Swapping side chains on a minibinder for mRNA interferase

The starting design is a 77-residue minibinder that rests its second and third helices against its target, an mRNA interferase. Every structure and binding outcome described here comes from computation rather than experiment.

Target sequence: MDVHCGEIKRGEIYWVDFGKTKGSEQGGKRPALVVQNNIGNKHSPTTIVVAITSKRKPNLPTHVILEKDALNGLSSDSLVTCEQIKTIDKARLLDKIGEISPKKQKEVNRAMQISLQTLLMEHSC

Starting design: MSPRERRRVRRGMRRLRRRLRRARRRARRAGLDAVLVDEMLEILDMLLSQPAPELSEDQVDYLFSAGQDAIADVAAQ

Co-folded model of the target and the binder:
């Protein structure tokens, strides 16, 4: 896969080259969802993404289910893990996979808000 | 983050909250949709009510990106 050379938009899904480790959960090439606003996407050398995985994970309020469909282009039902947020150089964006629906965008917005509130959420207490 | 960086981020959050409040007033006077602005204000009010919220640099980047997007959403209506 080659570096993506076109415009990128919030709500689009790309293969992303996370490279070797930087203490992150894992490296390599994986799907990710663009969550940065489009003014930033047009003018900044960086964007903001959240990880997408097809692996089963505990049901957390920071996770959004993406059933595979023609719009999102995913090969299997997947999970947007909104707590796995990363600001990346646009050079790490590879091929576009697809995009999420407006309904799923609202779910992601809510999950992102919840991830920002983690200090006020007492999961075990 | 250092105490100096935390203070800088809090000042930025207060400025963003003022901008969001202005966007909300404009939306209400004009009968526009303020849902994104309301959501961002709820988050910012909560974060600013804490003495030292622990946000990563990536989370700070997203917070300001999402706040700016909410303001632009009202302006585009």
């Amino acid at each position: 896969m080659d570096v993506h050379c076109g415009e990128i938009k919030r709500g689009e899904i790309y293969w992303v080259d996370f490279g070797k480790t930087k203490g992150s959960e894992q490296g390599g090439k994986r799907p990710a969802l663009v969550v940065q606003n489009n003014i930033g996407n047009k003018h900044s050398p960086t964007t903001i993404v959240v990880a997408i995985t097809s692996k089963r994970k505990p049901n957390l309020p920071t996770h959004v289910i993406l059933e595979k469909d023609a719009l999102n282009g995913l090969s299997s039902d997947s999970l947007v893990t909104c707590e796995q947020i990363k600001t990346i150089d646009k050079a790490r964006l590879l091929d576009k996979i697809g995009e999420i629906s407006p309904k799923k965008q609202k779910e992601v917005n809510r999950a992102m808000q919840i991830s920002l509130q983690t200090l006020l959420m007492e999961h075990s207490c | 983050m250092s105490p100096r960086e935390r203070r800088r981020v809090r000042r930025g959050m207060r400025r963003l909250r003022r901008r969001l409040r202005r966007a909300r007033r404009r939306a209400r006077r004009a009968g526009l949709d303020a849902v994104l602005v309301d959501e961002m204000l709820e988050i910012l009010d909560m974060l600013l009510s804490q003495p030292a919220p622990e946000l990563s640099e990536d989370q700070v980047d997203y917070l300001f990106s999402a706040g700016q997007d909410a303001i632009a959403d009202v302006a585009a209506q």

On the binder's second helix and the following loop, Glu39, Ile43, Met46 and Gln50 run along a target helix bearing Gln113, Gln117 and Leu120. On the third helix, Tyr62 sits among hydrophobic target side chains. To one side of it, Asp58 and Asp61 hydrogen-bond to target Thr87. To the other, Ser65 meets target Asn37, and Asp69 pairs with target Arg10.

Each candidate makes one or two swaps in the template, meaning the best binder so far, and is judged against it.

Binder Ile43 touches target Gln113 and Gln117, while Gln50 leans on target Leu120. Does a candidate with Ile43Leu and Gln50His outperform the starting design?

Prediction: Yes, it does, and it becomes the template. Leu43 now meets target Leu116, His50 stays against Leu120, and binder Glu39 loses its hold on target Gln113. Pairing two leucines may bury hydrophobic surface better, but neither swap can take the credit alone.

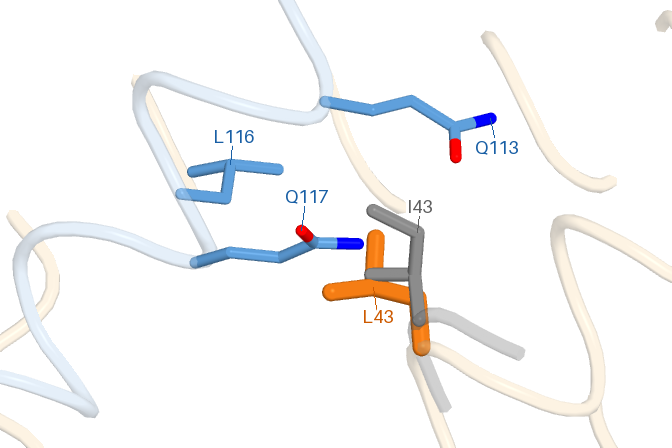
Ile43Leu beside target Gln113, Leu116 and Gln117, with the old side chain gray, the new one orange and target residues blue. Throughout, dashed lines are the polar contacts of just the one model drawn; the description keeps to bonds found in a majority of the models.

Binder Tyr62 nestles among target Val35, Ile85, Met112 and Leu116. Is Tyr62Met expected to increase affinity?

Prediction: No, a large decrease is expected, and the binder cannot be placed reliably. Methionine is hydrophobic, but its thin, flexible chain is probably a poor substitute for a broad ring.

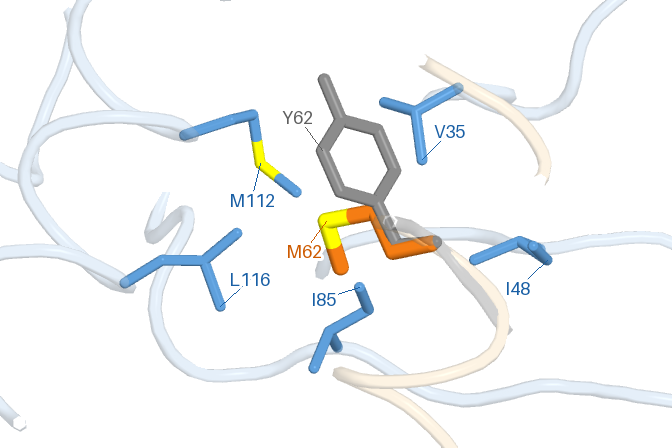
Tyr62Met overlaid on the template's pose, among target Val35, Ile48, Ile85, Met112 and Leu116.

Binder Asp58 lies against target Ile85 and Lys86 and hydrogen-bonds to Thr87, while its neighbor Gln59 touches target Leu116. If we introduce Asp58Leu and Gln59Asn, should the binder improve?

Prediction: No, expect a steep decline. No trustworthy arrangement of the complex emerges. One swap removes hydrogen-bonding atoms and the other shortens a side chain, and either could be responsible.

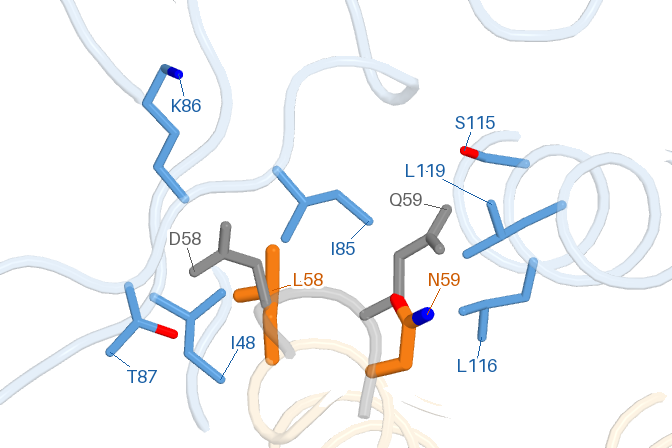
Asp58Leu and Gln59Asn near target Ile85, Lys86, Thr87 and Leu116.

Binder Asp61 touches target Ile48 and hydrogen-bonds to Thr87. Is Asp61Ile predicted to be an improvement on the template?

Prediction: No, it is a step backward. Isoleucine keeps the Ile48 contact but cannot bond to the threonine, which suggests that the polar link is worth more here than extra hydrophobic surface.

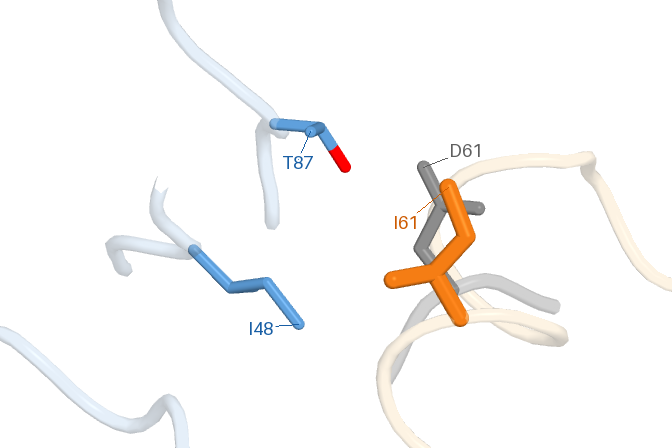
Asp61Ile beside target Ile48 and Thr87.

Back at binder Tyr62, the ring covers target Val35, Ile85, Met112 and Leu116. How does Tyr62Ala alter the interaction?

Prediction: The modelled interaction is greatly diminished, with no dependable docking position. Alanine leaves only a methyl group, so, as with methionine, the likely problem is a poorly filled hydrophobic patch.

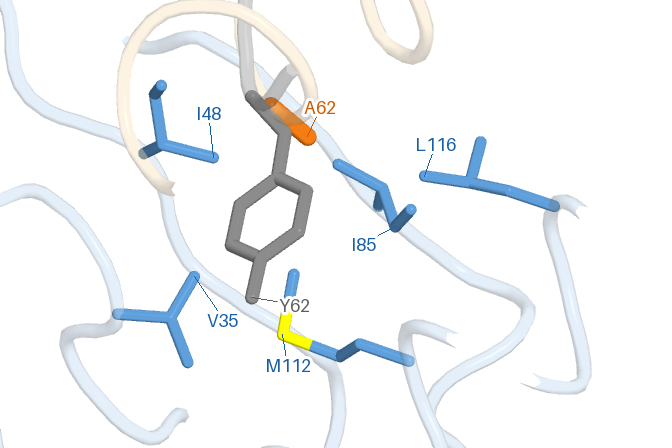
Tyr62Ala among target Val35, Ile48, Ile85, Met112 and Leu116.

Binder Leu63 only grazes target Leu116. Does the Leu63Phe candidate outperform the template at binding?

Prediction: No, it is predicted to underperform. The ring makes fuller contact with Leu116, while binder Ser65 gains a contact with target Gln36 and loses the hydrogen bond from its own backbone to target Asn37. The added bulk may nudge the helix, but the contacts do not clearly explain the decline.

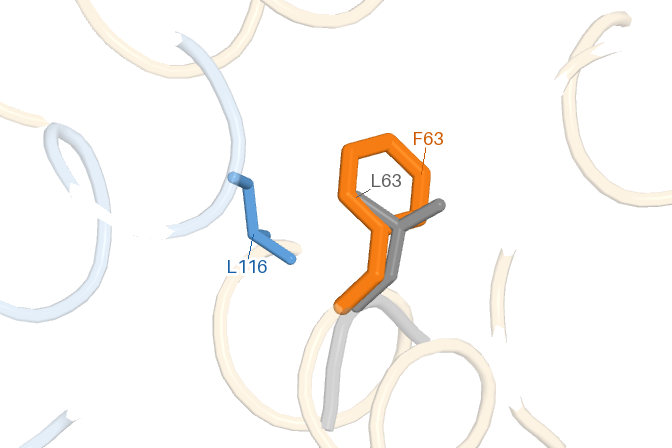
Leu63Phe next to target Leu116.

Binder Asp58 sits against a target strand, touching Ile85 and Lys86 and bonding to both the backbone and side chain of Thr87. Is Asp58Tyr expected to raise affinity?

Prediction: No, a sharp drop is expected, and the binder finds no convincing seat. The ring could be too large for this spot, or the lost hydrogen bonds could matter. This candidate cannot separate the two ideas.

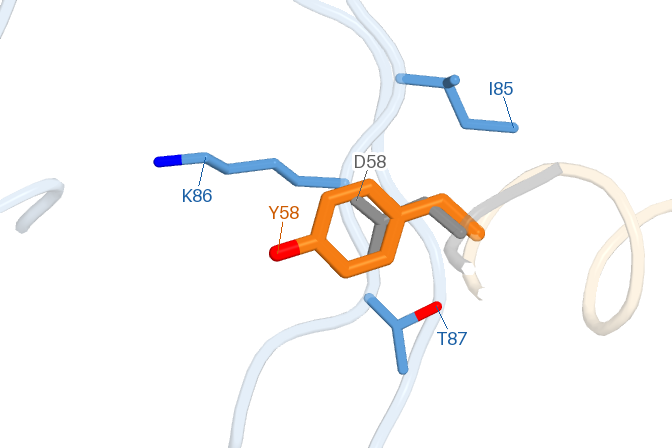
Asp58Tyr beside target Ile85, Lys86 and Thr87.

Asp58Gly removes that same side chain from its place against target Ile85, Lys86 and Thr87. With this swap, should we expect the binder to improve?

Prediction: No, expect no meaningful change, so the template stays. Gly58 merely brushes target Ile48, Ile85 and Thr87, while binder Tyr62 picks up contact with Ile48. The aspartate's hydrogen bonds appear dispensable, making crowding the likelier explanation for the tyrosine result.

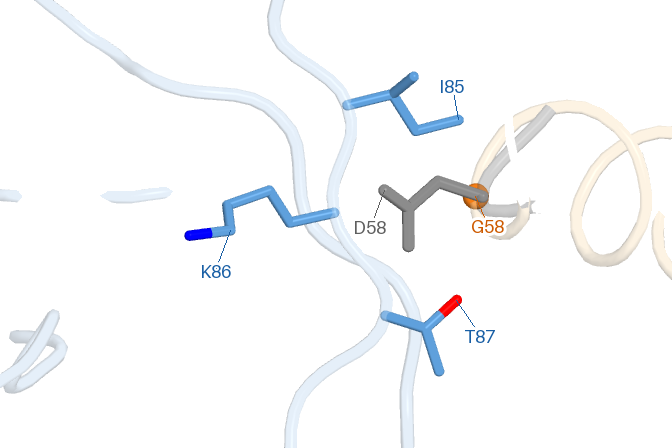
Asp58Gly beside target Ile85, Lys86 and Thr87.

While binder Asp58 bonds to target Thr87, Ser65 hydrogen-bonds with the backbone and side chain of target Asn37. Is a candidate with Asp58Glu and Ser65Gln predicted to improve on the template?

Prediction: No, it is a long step backward, and its placement is uncertain. Both swaps stay polar but add length, which may be hard to accommodate so close to the target. Their separate effects are unknown.

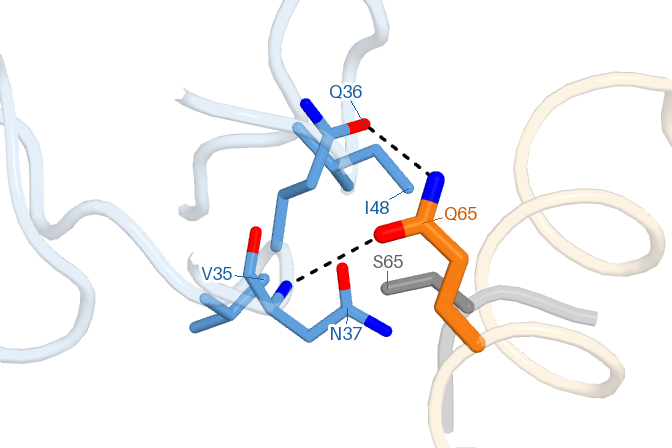
Ser65Gln near target Val35, Gln36, Asn37 and Ile48.

Binder His50 rests on target Leu120, and binder Gln59 on target Leu116. What do His50Ile and Gln59Tyr together do to the interaction?

Prediction: The computed interaction is much diminished, leaving no reliable picture of the complex. More hydrophobic side chains might seem natural partners for leucines, but at least one of these apparently fits badly.

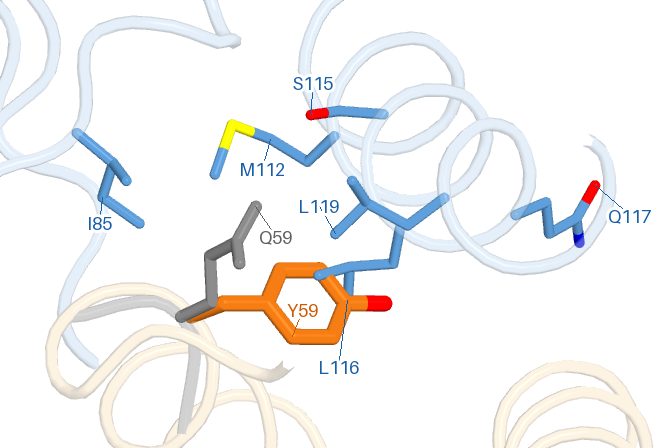
Gln59Tyr overlaid on the template's pose, near target Ile85, Met112, Ser115, Leu116 and Leu119.

In the binder's loop, Pro53 lightly brushes target Leu120, and further along, Asp58 meets target Ile85, Lys86 and Thr87. Does combining Pro53Gly with Asp58Tyr outperform the template?

Prediction: No, it underperforms badly, with no well-defined way to dock. Asp58Tyr does much the same alone, and any flexibility that glycine adds to the loop does not rescue it.

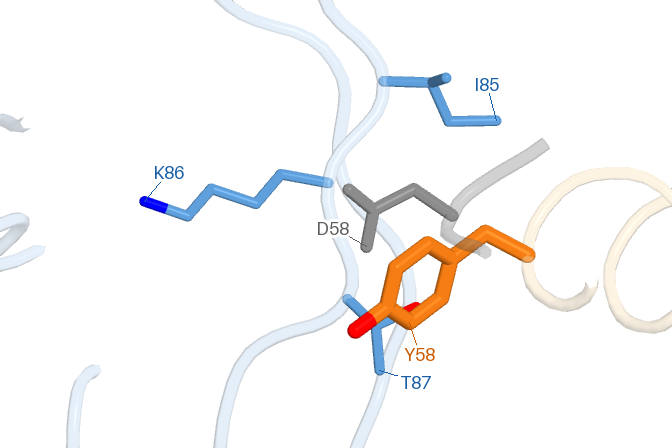
Asp58Tyr with target Ile85, Lys86 and Thr87.

Binder Gln59 lies against target Leu116. Is Gln59Phe on its own expected to increase affinity?

Prediction: No, a large decrease is expected. The ring reaches target Ile85, Ser115 and Leu119 as well as Leu116, so the contacts alone do not explain the loss. Touching more of the target does not guarantee a better fit.

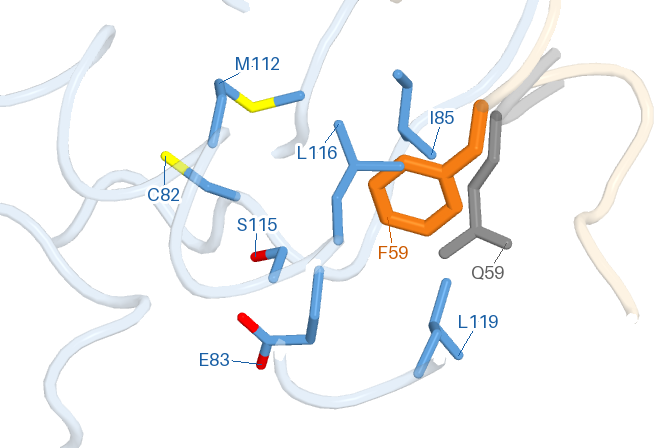
Gln59Phe among target Ile85, Met112, Ser115, Leu116 and Leu119.

Binder Leu47 touches target Leu120, and Glu54 in the binder's loop touches target His123. If we introduce Leu47Arg and Glu54Ala, should we expect improvement?

Prediction: No, expect a severe decline, without a credible bound position. Putting a charged arginine against a leucine is a plausible cause, though losing the glutamate may also contribute.

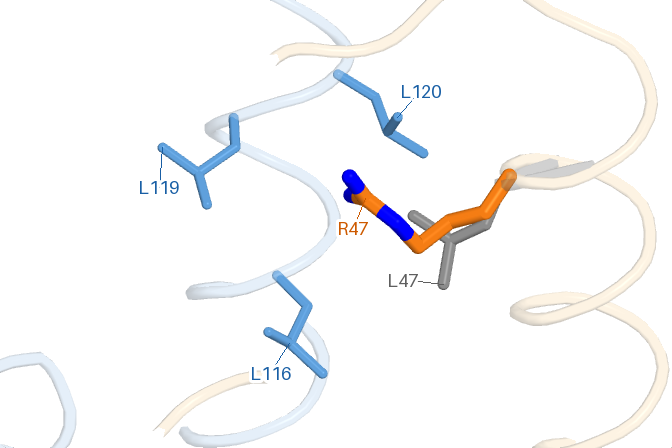
Leu47Arg overlaid on the template's pose, near target Leu116, Leu119 and Leu120.

Binder Asp69 forms a salt bridge with target Arg10 and touches Asn37. Is Asp69Glu predicted to be an improvement?

Prediction: Yes, an improvement, and the swap joins the template. Glu69 keeps both interactions and also lies against Arg10, so the extra methylene probably lets the same charge meet the arginine more comfortably. Binder Ser65 changes contacts just as it does with Leu63Phe, suggesting that this shift decides neither outcome.

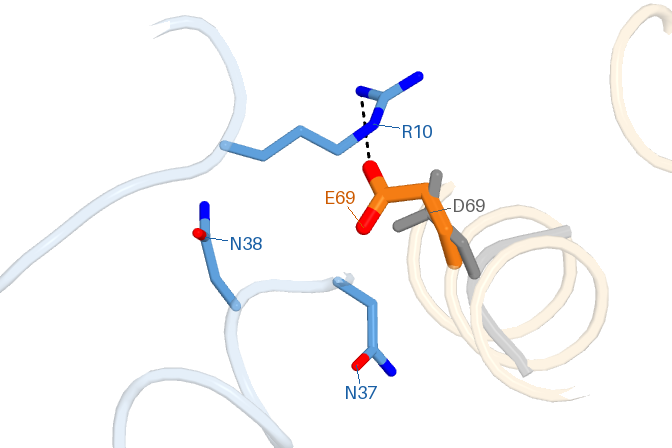
Asp69Glu beside target Arg10, Asn37 and Asn38.

On the binder's second helix, Leu47 leans against target Leu120. How does Leu47Val alter the interaction?

Prediction: The modelled interaction is enhanced, and this swap is carried forward. Val47 still touches Leu120, binder Leu43 adds contacts with target Gln113 and Gln117, and the backbone of binder Glu39 hydrogen-bonds to Gln113. A smaller hydrophobic side chain may let the helices settle closer together.

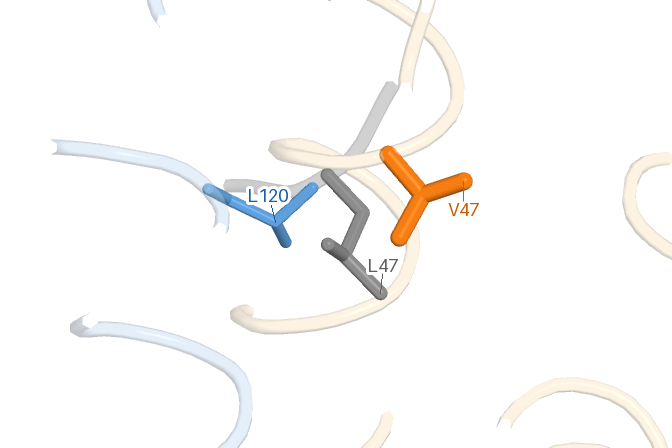
Leu47Val next to target Leu120.

In this template, binder Gln59 still contacts target Leu116. Does the Gln59Asp candidate outperform it at binding?

Prediction: No, it is predicted to fall far short, and where it would sit is unclear. Aspartate is shorter and brings a charge to a hydrophobic neighborhood. Since phenylalanine also fares poorly, the site may need glutamine's combination of reach, slimness and neutrality.

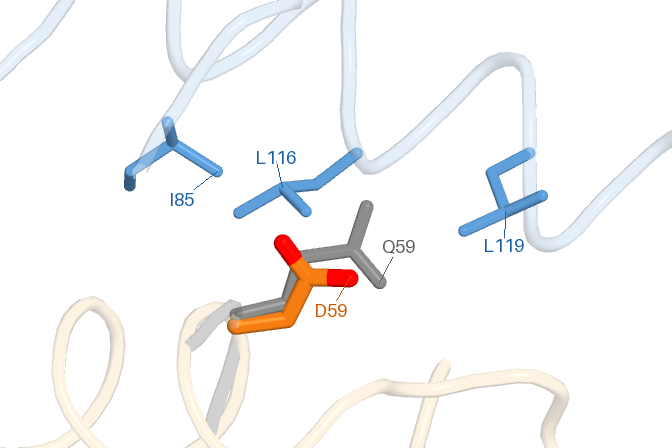
Gln59Asp overlaid on the template's pose, near target Ile85, Leu116 and Leu119.

Binder Glu39 bonds through its backbone to target Gln113. Binder His50 touches target Leu120 and Ser124 and bonds to the backbones of His123 and Ser124. Are Glu39Gly and His50Gln together expected to increase affinity?

Prediction: Yes, an increase is expected, and both enter the template. Gly39 keeps the backbone bond, which needs no side chain, and Gln50 bonds to the backbone of target Leu120. Binder Glu54 gains contact with target His123, while binder Met46 and Glu69 lose touch with target Gln117 and Asn37, respectively. These mixed changes offer no clear reason for the gain, and neither swap is tested alone.

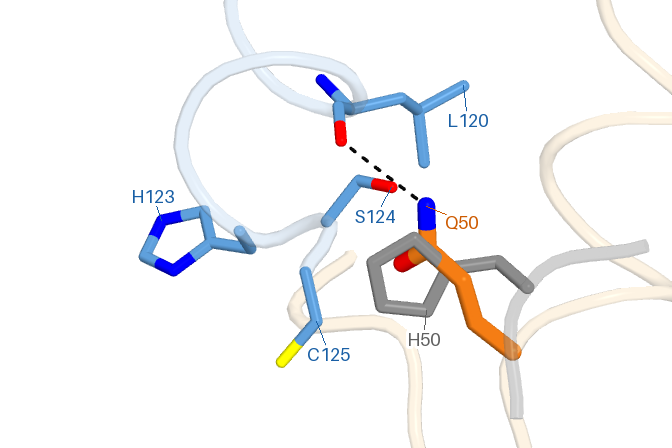
His50Gln near target Leu120, His123, Ser124 and Cys125.

That candidate is the best overall, with a confidently modelled interface and far better predicted binding than the start. It carries Glu39Gly, Ile43Leu, Leu47Val and Asp69Glu, with position 50 back at its original glutamine.

Final design: MSPRERRRVRRGMRRLRRRLRRARRRARRAGLDAVLVDGMLELLDMVLSQPAPELSEDQVDYLFSAGQEAIADVAAQ

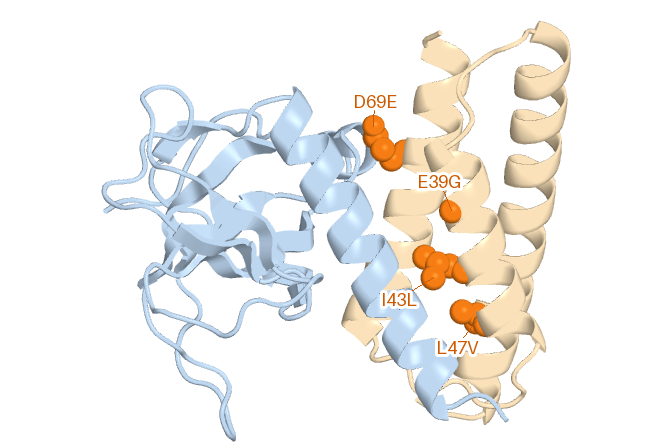
The final complex, with the target pale blue, the binder pale orange and side chains that differ from the start as orange spheres.

The predictions favor a binder with a hydrophobic center flanked by polar links. On the third helix, that means a tyrosine ring at 62 over target Val35, Ile85, Met112 and Leu116, with glutamine at 59 and leucine at 63 against Leu116. Around them, aspartate at 61 bonds to target Thr87, and glutamate at 69 reaches target Arg10. Serine at 65 bonds to target Asn37, though it is never varied alone. Position 58 seems to need compactness, since aspartate and glycine serve about equally.

On the second helix, the favored design sets leucine at 43 against target Leu116 and the smaller valine at 47 against target Leu120. The evidence for Leu43, like that for Gly39 and Gln50, comes only from paired swaps.

The predictions argue against giving up the ring at 62, adding aromatic bulk at 58, 59 or 63, putting a short acid at 59, or trading the hydrogen bond at 61 for hydrophobic contact. More tentatively, they also disfavor a charge at 47 and a longer side chain at 65.